Student: The target is a hydrogenase maturation protease from Actinomycetota: MANALIICIGNVARGDDGVAHAVGSRLSATTMDGVVVLSAVDLDVAMAFDVAHADLFVVVDAQRRTEPPVVIEPIPIGSSGRATGHGMDAPTLLALASSLYDRAPSRALIVSVAAPVMGHGVGLSPVAEAACEEATSVVIDVIAAEPHA

The starting minibinder is: VKLIDIVKELKKKLIEELGIKEDQIKKIFGEEGFKKLVENTELDKKQAEKLKEKLQILKEVYGELFKFSEDQEKTNIKLLEAIKKLIRDFIKNQ

Folding the sequences together gives this model.
Amino acid sequence: MANALIICIGNVARGDDGVAHAVGSRLSATTMDGVVVLSAVDLDVAMAFDVAHADLFVVVDAQRRTEPPVVIEPIPIGSSGRATGHGMDAPTLLALASSLYDRAPSRALIVSVAAPVMGHGVGLSPVAEAACEEATSVVIDVIAAEPHA
Amino acid sequence: VKLIDIVKELKKKLIEELGIKEDQIKKIFGEEGFKKLVENTELDKKQAEKLKEKLQILKEVYGELFKFSEDQEKTNIKLLEAIKKLIRDFIKNQ
């Protein structure tokens, strides 16, 4: 059973919007038993199976800001889905996973990472690079705190 | 209630409502393990209704994503794979 599912959301071709994928790359290089790291542009309902079967679910996402470098928040439970055309958000995916598979992770978190410069092109600003390093450390600590993770 | 009949009705809805090509459905649902599961499973009435409700939810969610999809074929494959996962998980947990 996968103990932790980390989904890193962003577009690497849009400057700092690639910061979560950079976090994902660092996490994958760290070799942690029972940890699955996925990188994607958007959350997808196909991920609902994996979400339902994880003990710890973490979404790593970029936020357009200079500070703070990292914010951790619980994913809201029971939130109604967004009726917009902007893709699936984490609360909706979590609720869907519960509805489809009758199970949910015991912990579900959003880790947002400072990403002030979201332009065309691959590459992270110095602010996003520093935030990436801190976010990687934070996610590792969260995983390490998980019982039998 | 035979799972093959539930899947047959679902295929019809996928083609008619979402425009998914029959060849694509045959490719993905034709996987031997899934095909055997579908052919050999029977559900009681309550279980069949619960599965139909879950399949309807999944179809509706993908129907909304379909309206905004830049790659319709990729979205169709994702839905078909998600249906297989849902059915397998449902049957496993009965």

Tutor: All structures and binding outcomes here are computed predictions, not laboratory measurements.

Student: Say we engineer F68W+K85V into the binder. Gain, loss, or no real change in binding?

Tutor: A predicted gain, making this the running best. W68, in binder helix 4, still lies against target G85, and V85, in helix 5, against target F49, while binder K78 stops packing against target D44. Valine may suit that aromatic neighbour, but neither change is tested alone.

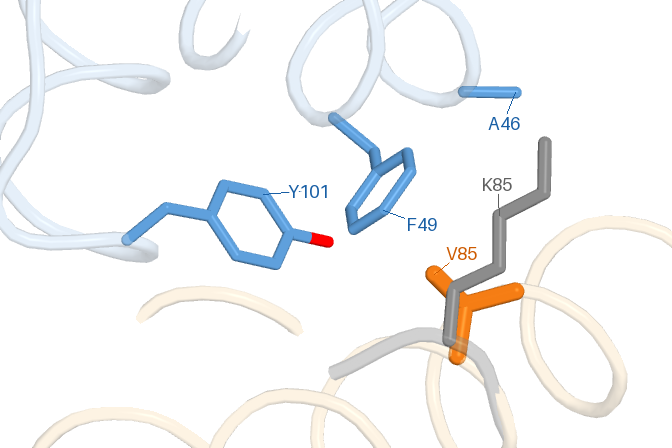
K85V beside target A46, F49 and Y101, with the old side chain gray, the new orange and the target's residues blue. Dashes in these pictures mark polar contacts in a single prediction; the description keeps to bonds found in a majority of the models.

Student: Judge E60W+E64T: does binding drop?

Tutor: Yes, in the prediction it drops. In helix 4, tryptophan rests against target R82 but cannot keep glutamate's salt bridge to it, and threonine loses a faint touch on target A83. Binder W68 also leaves target G85. The lost charge pair may contribute.

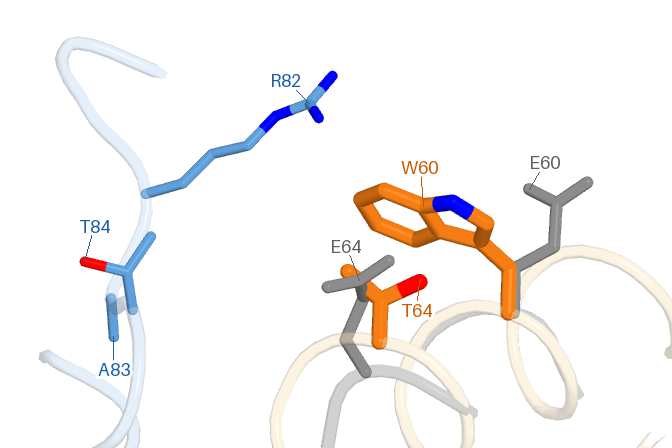
E60W+E64T with target R82, A83 and T84.

Student: Is binding enhanced by W68K?

Tutor: No, predicted binding is essentially unaltered, so W68 stays. Lysine also reaches target G85, suggesting a ring is unnecessary here. Binder E60 loses its bridge to target R82 at no evident cost.

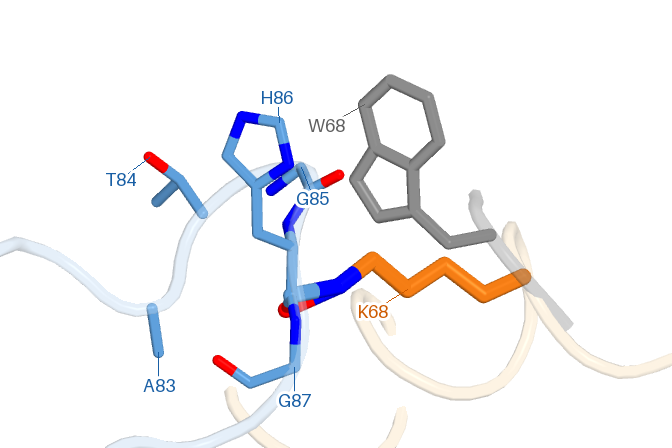
W68K along target A83 to G87.

Student: Would V61L make a stronger or weaker candidate?

Tutor: Far weaker, the prediction suggests. This helix 4 residue keeps target V45 and L96 but trades R82 for M88, and binder E60 loses its salt bridge. Leucine is hydrophobic too, so its extra bulk may be the trouble.

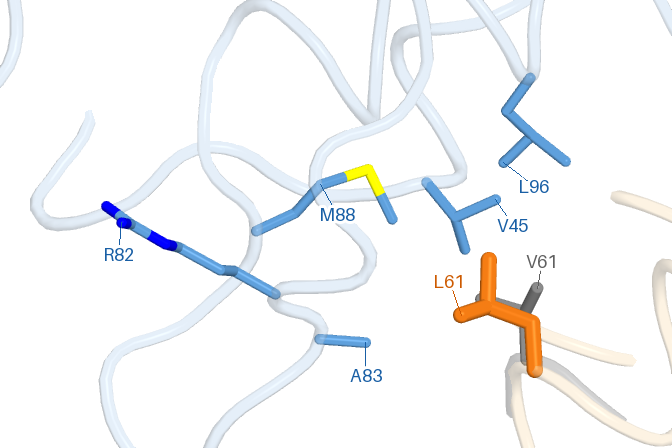
V61L among target V45, R82, A83, M88 and L96.

Student: Suppose we introduce E60G+W68K. Gain, loss, or neither?

Tutor: A large predicted loss. The two positions let go of target R82 and G85, the binder shifts, and its V61 leaves target V45. Since W68K alone is tolerated, suspicion falls on glycine, which may loosen helix 4.

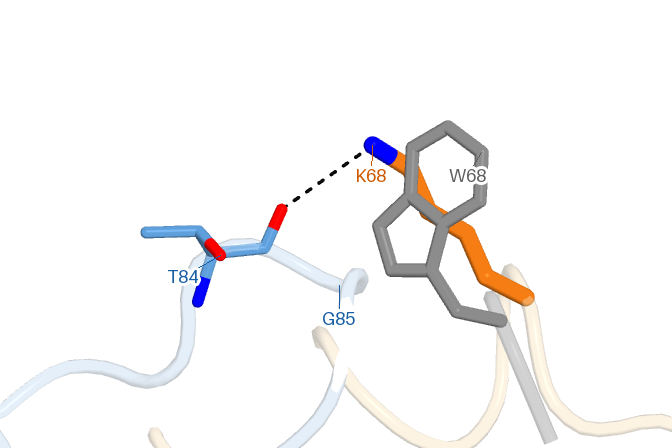
W68K near target T84 and G85, with the old binder overlaid on the new pose.

Student: Does binding drop with L65I+W68K+K78A+V85R?

Tutor: No, it is predicted to climb, and all four changes carry forward. Where L65 only grazed target V45, I65 nestles against target loop residues A83, G87 and M88. R85 keeps target F49, hydrogen-bonds to the backbone of A46 and forms a salt bridge with D50. Arginine's long stem and charged tip plausibly suit that mixed patch, though its share is not isolated.

K68 has no stable partner, and A78 swaps a salt bridge with target D44 for simple packing. Target V45 passes from binder V61 and Y62 to L58 and A82. Binder L86 gains a backbone hydrogen bond to target Y101, while binder E60 loses its bridge.

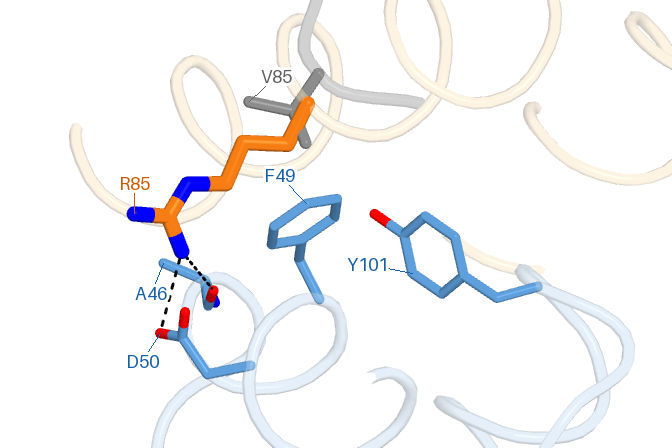
V85R with target A46, F49, D50 and Y101.

Student: Does L58R+D89L enhance binding?

Tutor: No, predicted binding is greatly diminished, with no reliable placement of the binder. In the running best, L58 in helix 4 meets target V45 and L100, while D89 in helix 5 touches target F49 and Y101 and hydrogen-bonds to H53. Burying a charge and removing a polar partner could both hurt.

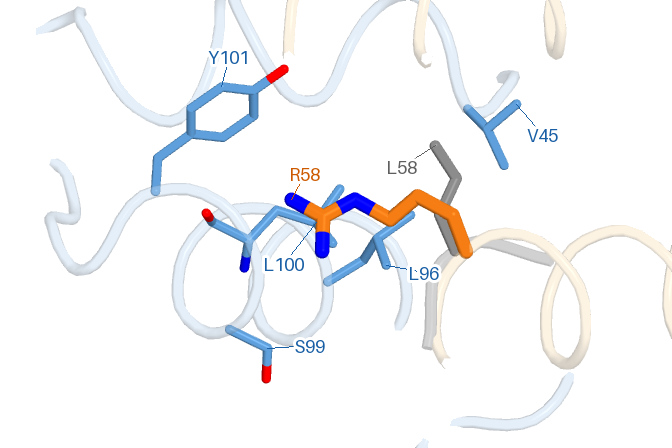
L58R overlaid on the earlier pose, near target V45, L96 and L100.

Student: Is N40G+I65V a stronger or weaker candidate?

Tutor: Stronger, by prediction, and it becomes the running best. Position 40, in helix 3, has no lasting target contact either way. The smaller V65 keeps only target M88, while binder L58 gains target L96 and binder A82 gains target A46. Perhaps the trimming lets the helices settle, but either change could be responsible.

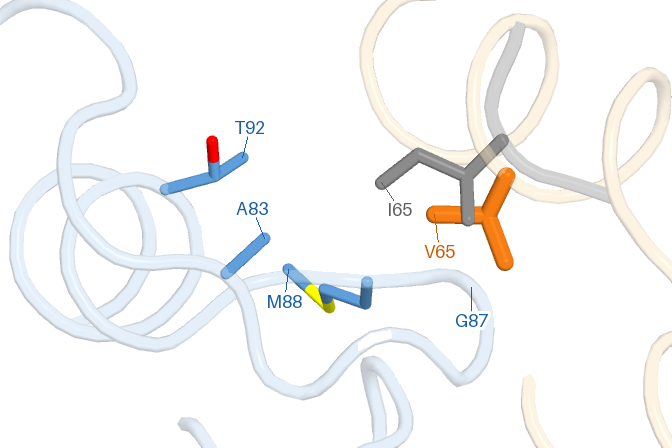
I65V with target A83, G87, M88 and T92.

Student: Say we make K54Q+L79A+R85Y+L86I. Gain or loss?

Tutor: A large computed loss, leaving the binding position uncertain. Binder K54 had bridged to target D102 and hydrogen-bonded to the backbones of S99 and L100. Binder L79 had brushed target V45, and L86 had leaned on target L100 and Y101. Removing the positive charges facing target D102 and D50 is one plausible cause.

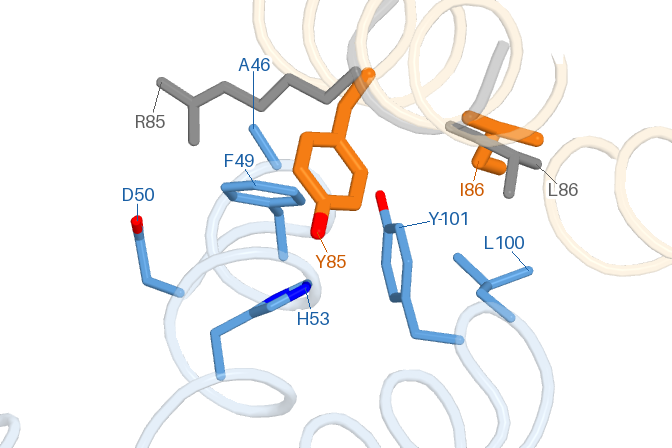
R85Y+L86I overlaid on the earlier pose, near target F49, D50, L100 and Y101.

Student: Judge E81I: does binding fall?

Tutor: No, it holds steady in the prediction, and E81 stays. Either side chain touches target A46 from helix 5, so that contact seems indifferent to charge.

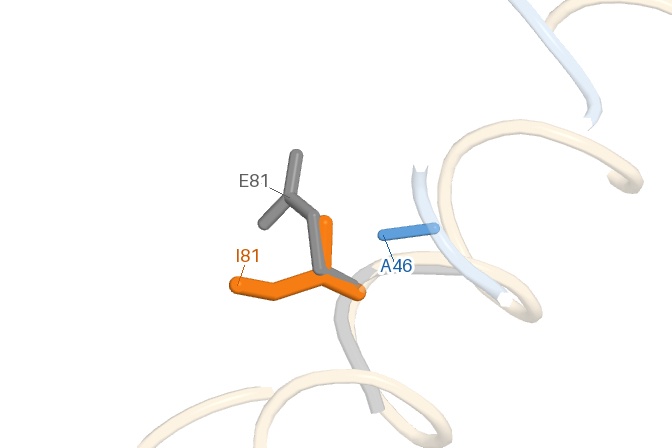
E81I beside target A46.

Student: Is binding enhanced by K68M?

Tutor: No, modelled binding is diminished. Methionine reaches target G85 where lysine had no settled contact, but binder K50 loses its salt bridge to target D102. An added contact need not bring a net benefit.

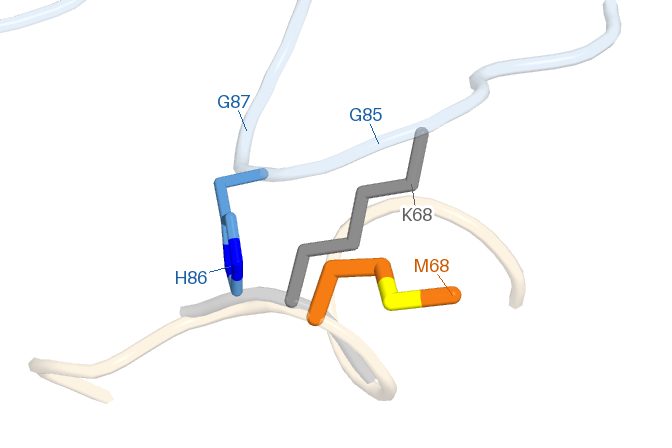
K68M beside target G85, H86 and G87.

Student: Would L58A+K74S+R85Q+L86R be stronger or weaker?

Tutor: Far weaker, it is predicted, with no convincing docked arrangement. Binder K74 had no regular partner, but the others did. Alanine probably underfills the patch of target V45, L96 and L100, glutamine cannot form a salt bridge with target D50, and arginine brings charge toward target L100 and Y101.

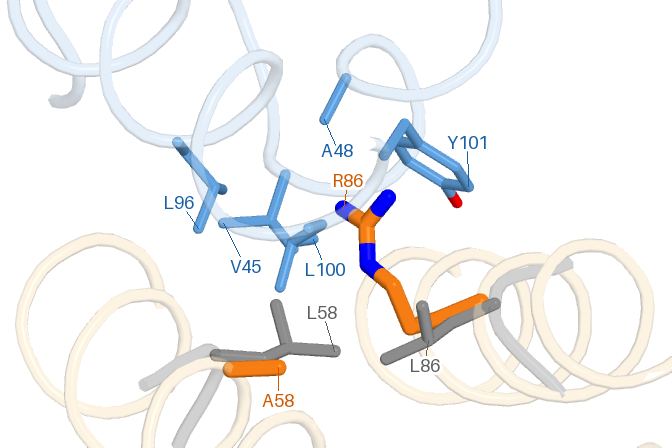
L58A+L86R overlaid on the earlier pose, near target V45, L96, L100 and Y101.

Student: Put in L58F+V61F. Gain, loss, or no real change?

Tutor: A large predicted loss. F58 keeps target V45 and L100 but loses L96, while F61 keeps target L96 and adds T92. Binder K54 and R85 lose hydrogen bonds to the backbones of target L100 and A46, and binder A82 also leaves A46. The rings may prop the surfaces apart.

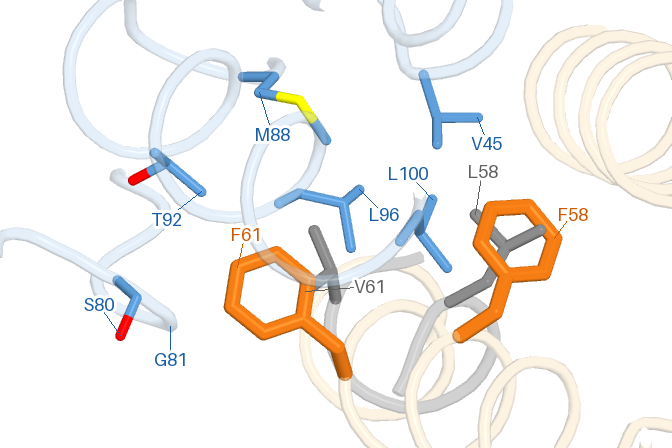
L58F+V61F among target V45, T92, L96 and L100.

Student: Does binding drop with I57V+L86F?

Tutor: Yes, predicted binding drops sharply. I57 had rested on target S99, whereas the shorter valine only skims it and L96. F86 keeps leucine's contacts, yet binder K54 loses its hydrogen bond to target L100, and binder L58 leaves target V45. Side-chain size seems to affect how the neighbours sit.

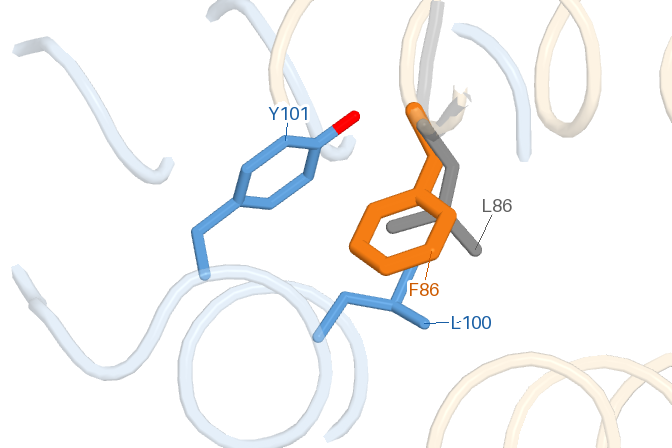
L86F against target L100 and Y101.

Student: Is binding enhanced by I4K?

Tutor: Yes, enhanced in the prediction, giving a new running best. Neither residue at this helix 1 position steadily touches the target, so the contacts don't explain it.

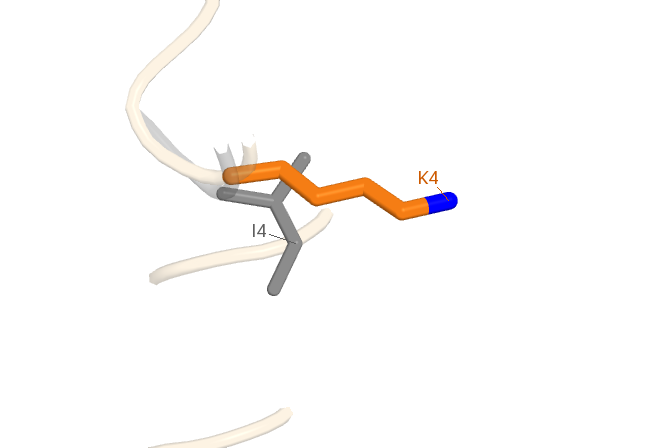
I4K, with no target residue near enough to draw.

Student: Stronger or weaker with L58F+K68Y+E81L+R85K?

Tutor: Far weaker, as modelled, and no dependable complex emerges. In the running best, K68 touches target G87 and E81 touches target A46. Phenylalanine may crowd target V45 and L100, while lysine, though positive, may not reproduce arginine's bonds to target A46 and D50. The effects can't be separated.

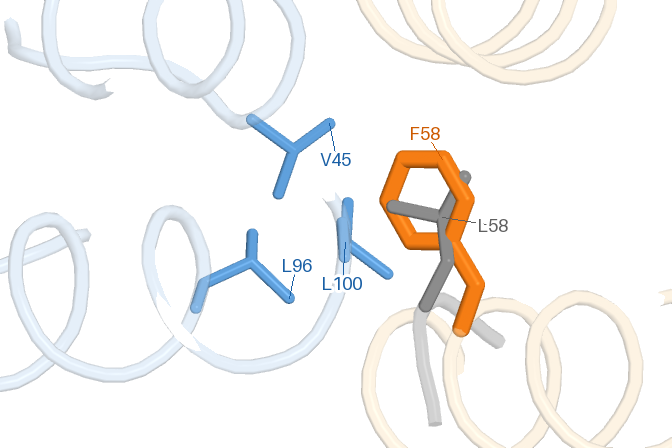
L58F overlaid on the earlier pose, near target V45, L96 and L100.

Student: Say we engineer K54T+L58V. Gain, loss, or neither?

Tutor: A large predicted loss, with no trustworthy fit to the target. Threonine lacks lysine's charge for target D102 and probably its reach to the backbones of S99 and L100. Valine may be too short to span target V45 and L100.

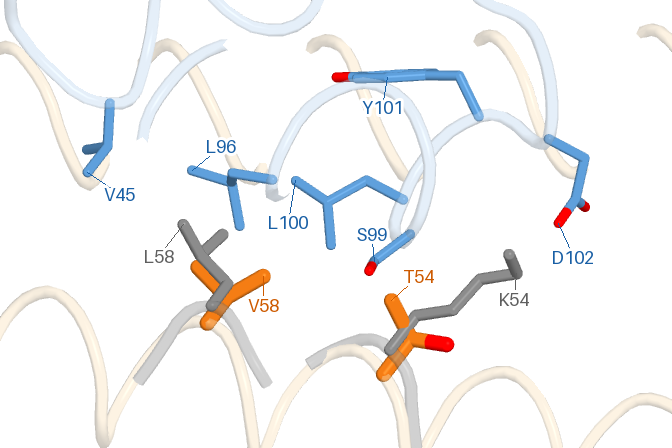
K54T+L58V overlaid on the earlier pose, near target V45, S99, L100 and D102.

Student: Which design comes out best overall?

Tutor: The one carrying I4K+N40G+L65V+F68K+K78A+K85R relative to the start. It is predicted to bind far better, with a confidently modelled interface: VKLKDIVKELKKKLIEELGIKEDQIKKIFGEEGFKKLVEGTELDKKQAEKLKEKLQILKEVYGEVFKKSEDQEKTNIALLEAIKRLIRDFIKNQ

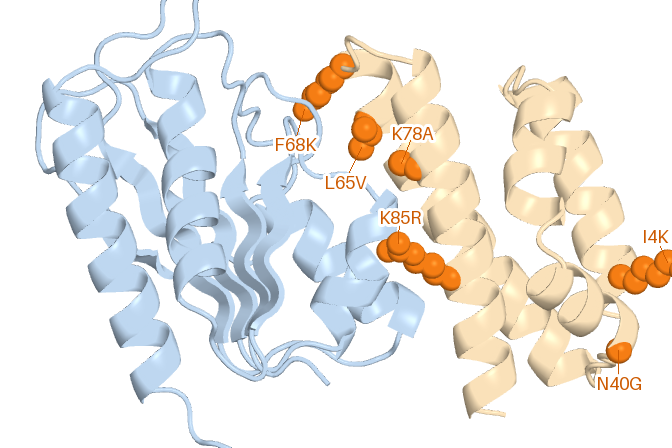
The final complex, with the target pale blue, the binder pale orange and side chains differing from the start as orange spheres.

Student: So what does this target want from a binder?

Tutor: The predictions favor closely sized aliphatic residues on helices 4 and 5: I57 against target S99, L58 against V45 and L100, V61 against L96, V65 against M88, and L86 against L100 and Y101. The binder's small A78 and A82 fit along target D44 to A46.

Around these they favor polar anchors: binder K54 for target D102 and nearby backbone, R85 for D50 and A46, and D89 for H53. Binder position 81 accepts glutamate or isoleucine, and 68 accepts tryptophan or lysine, though methionine fares worse.

They disfavor extra bulk at 61. From combined changes only, they also argue against glycine at 60, replacing leucine at 58 or 86, and giving up the polar anchors.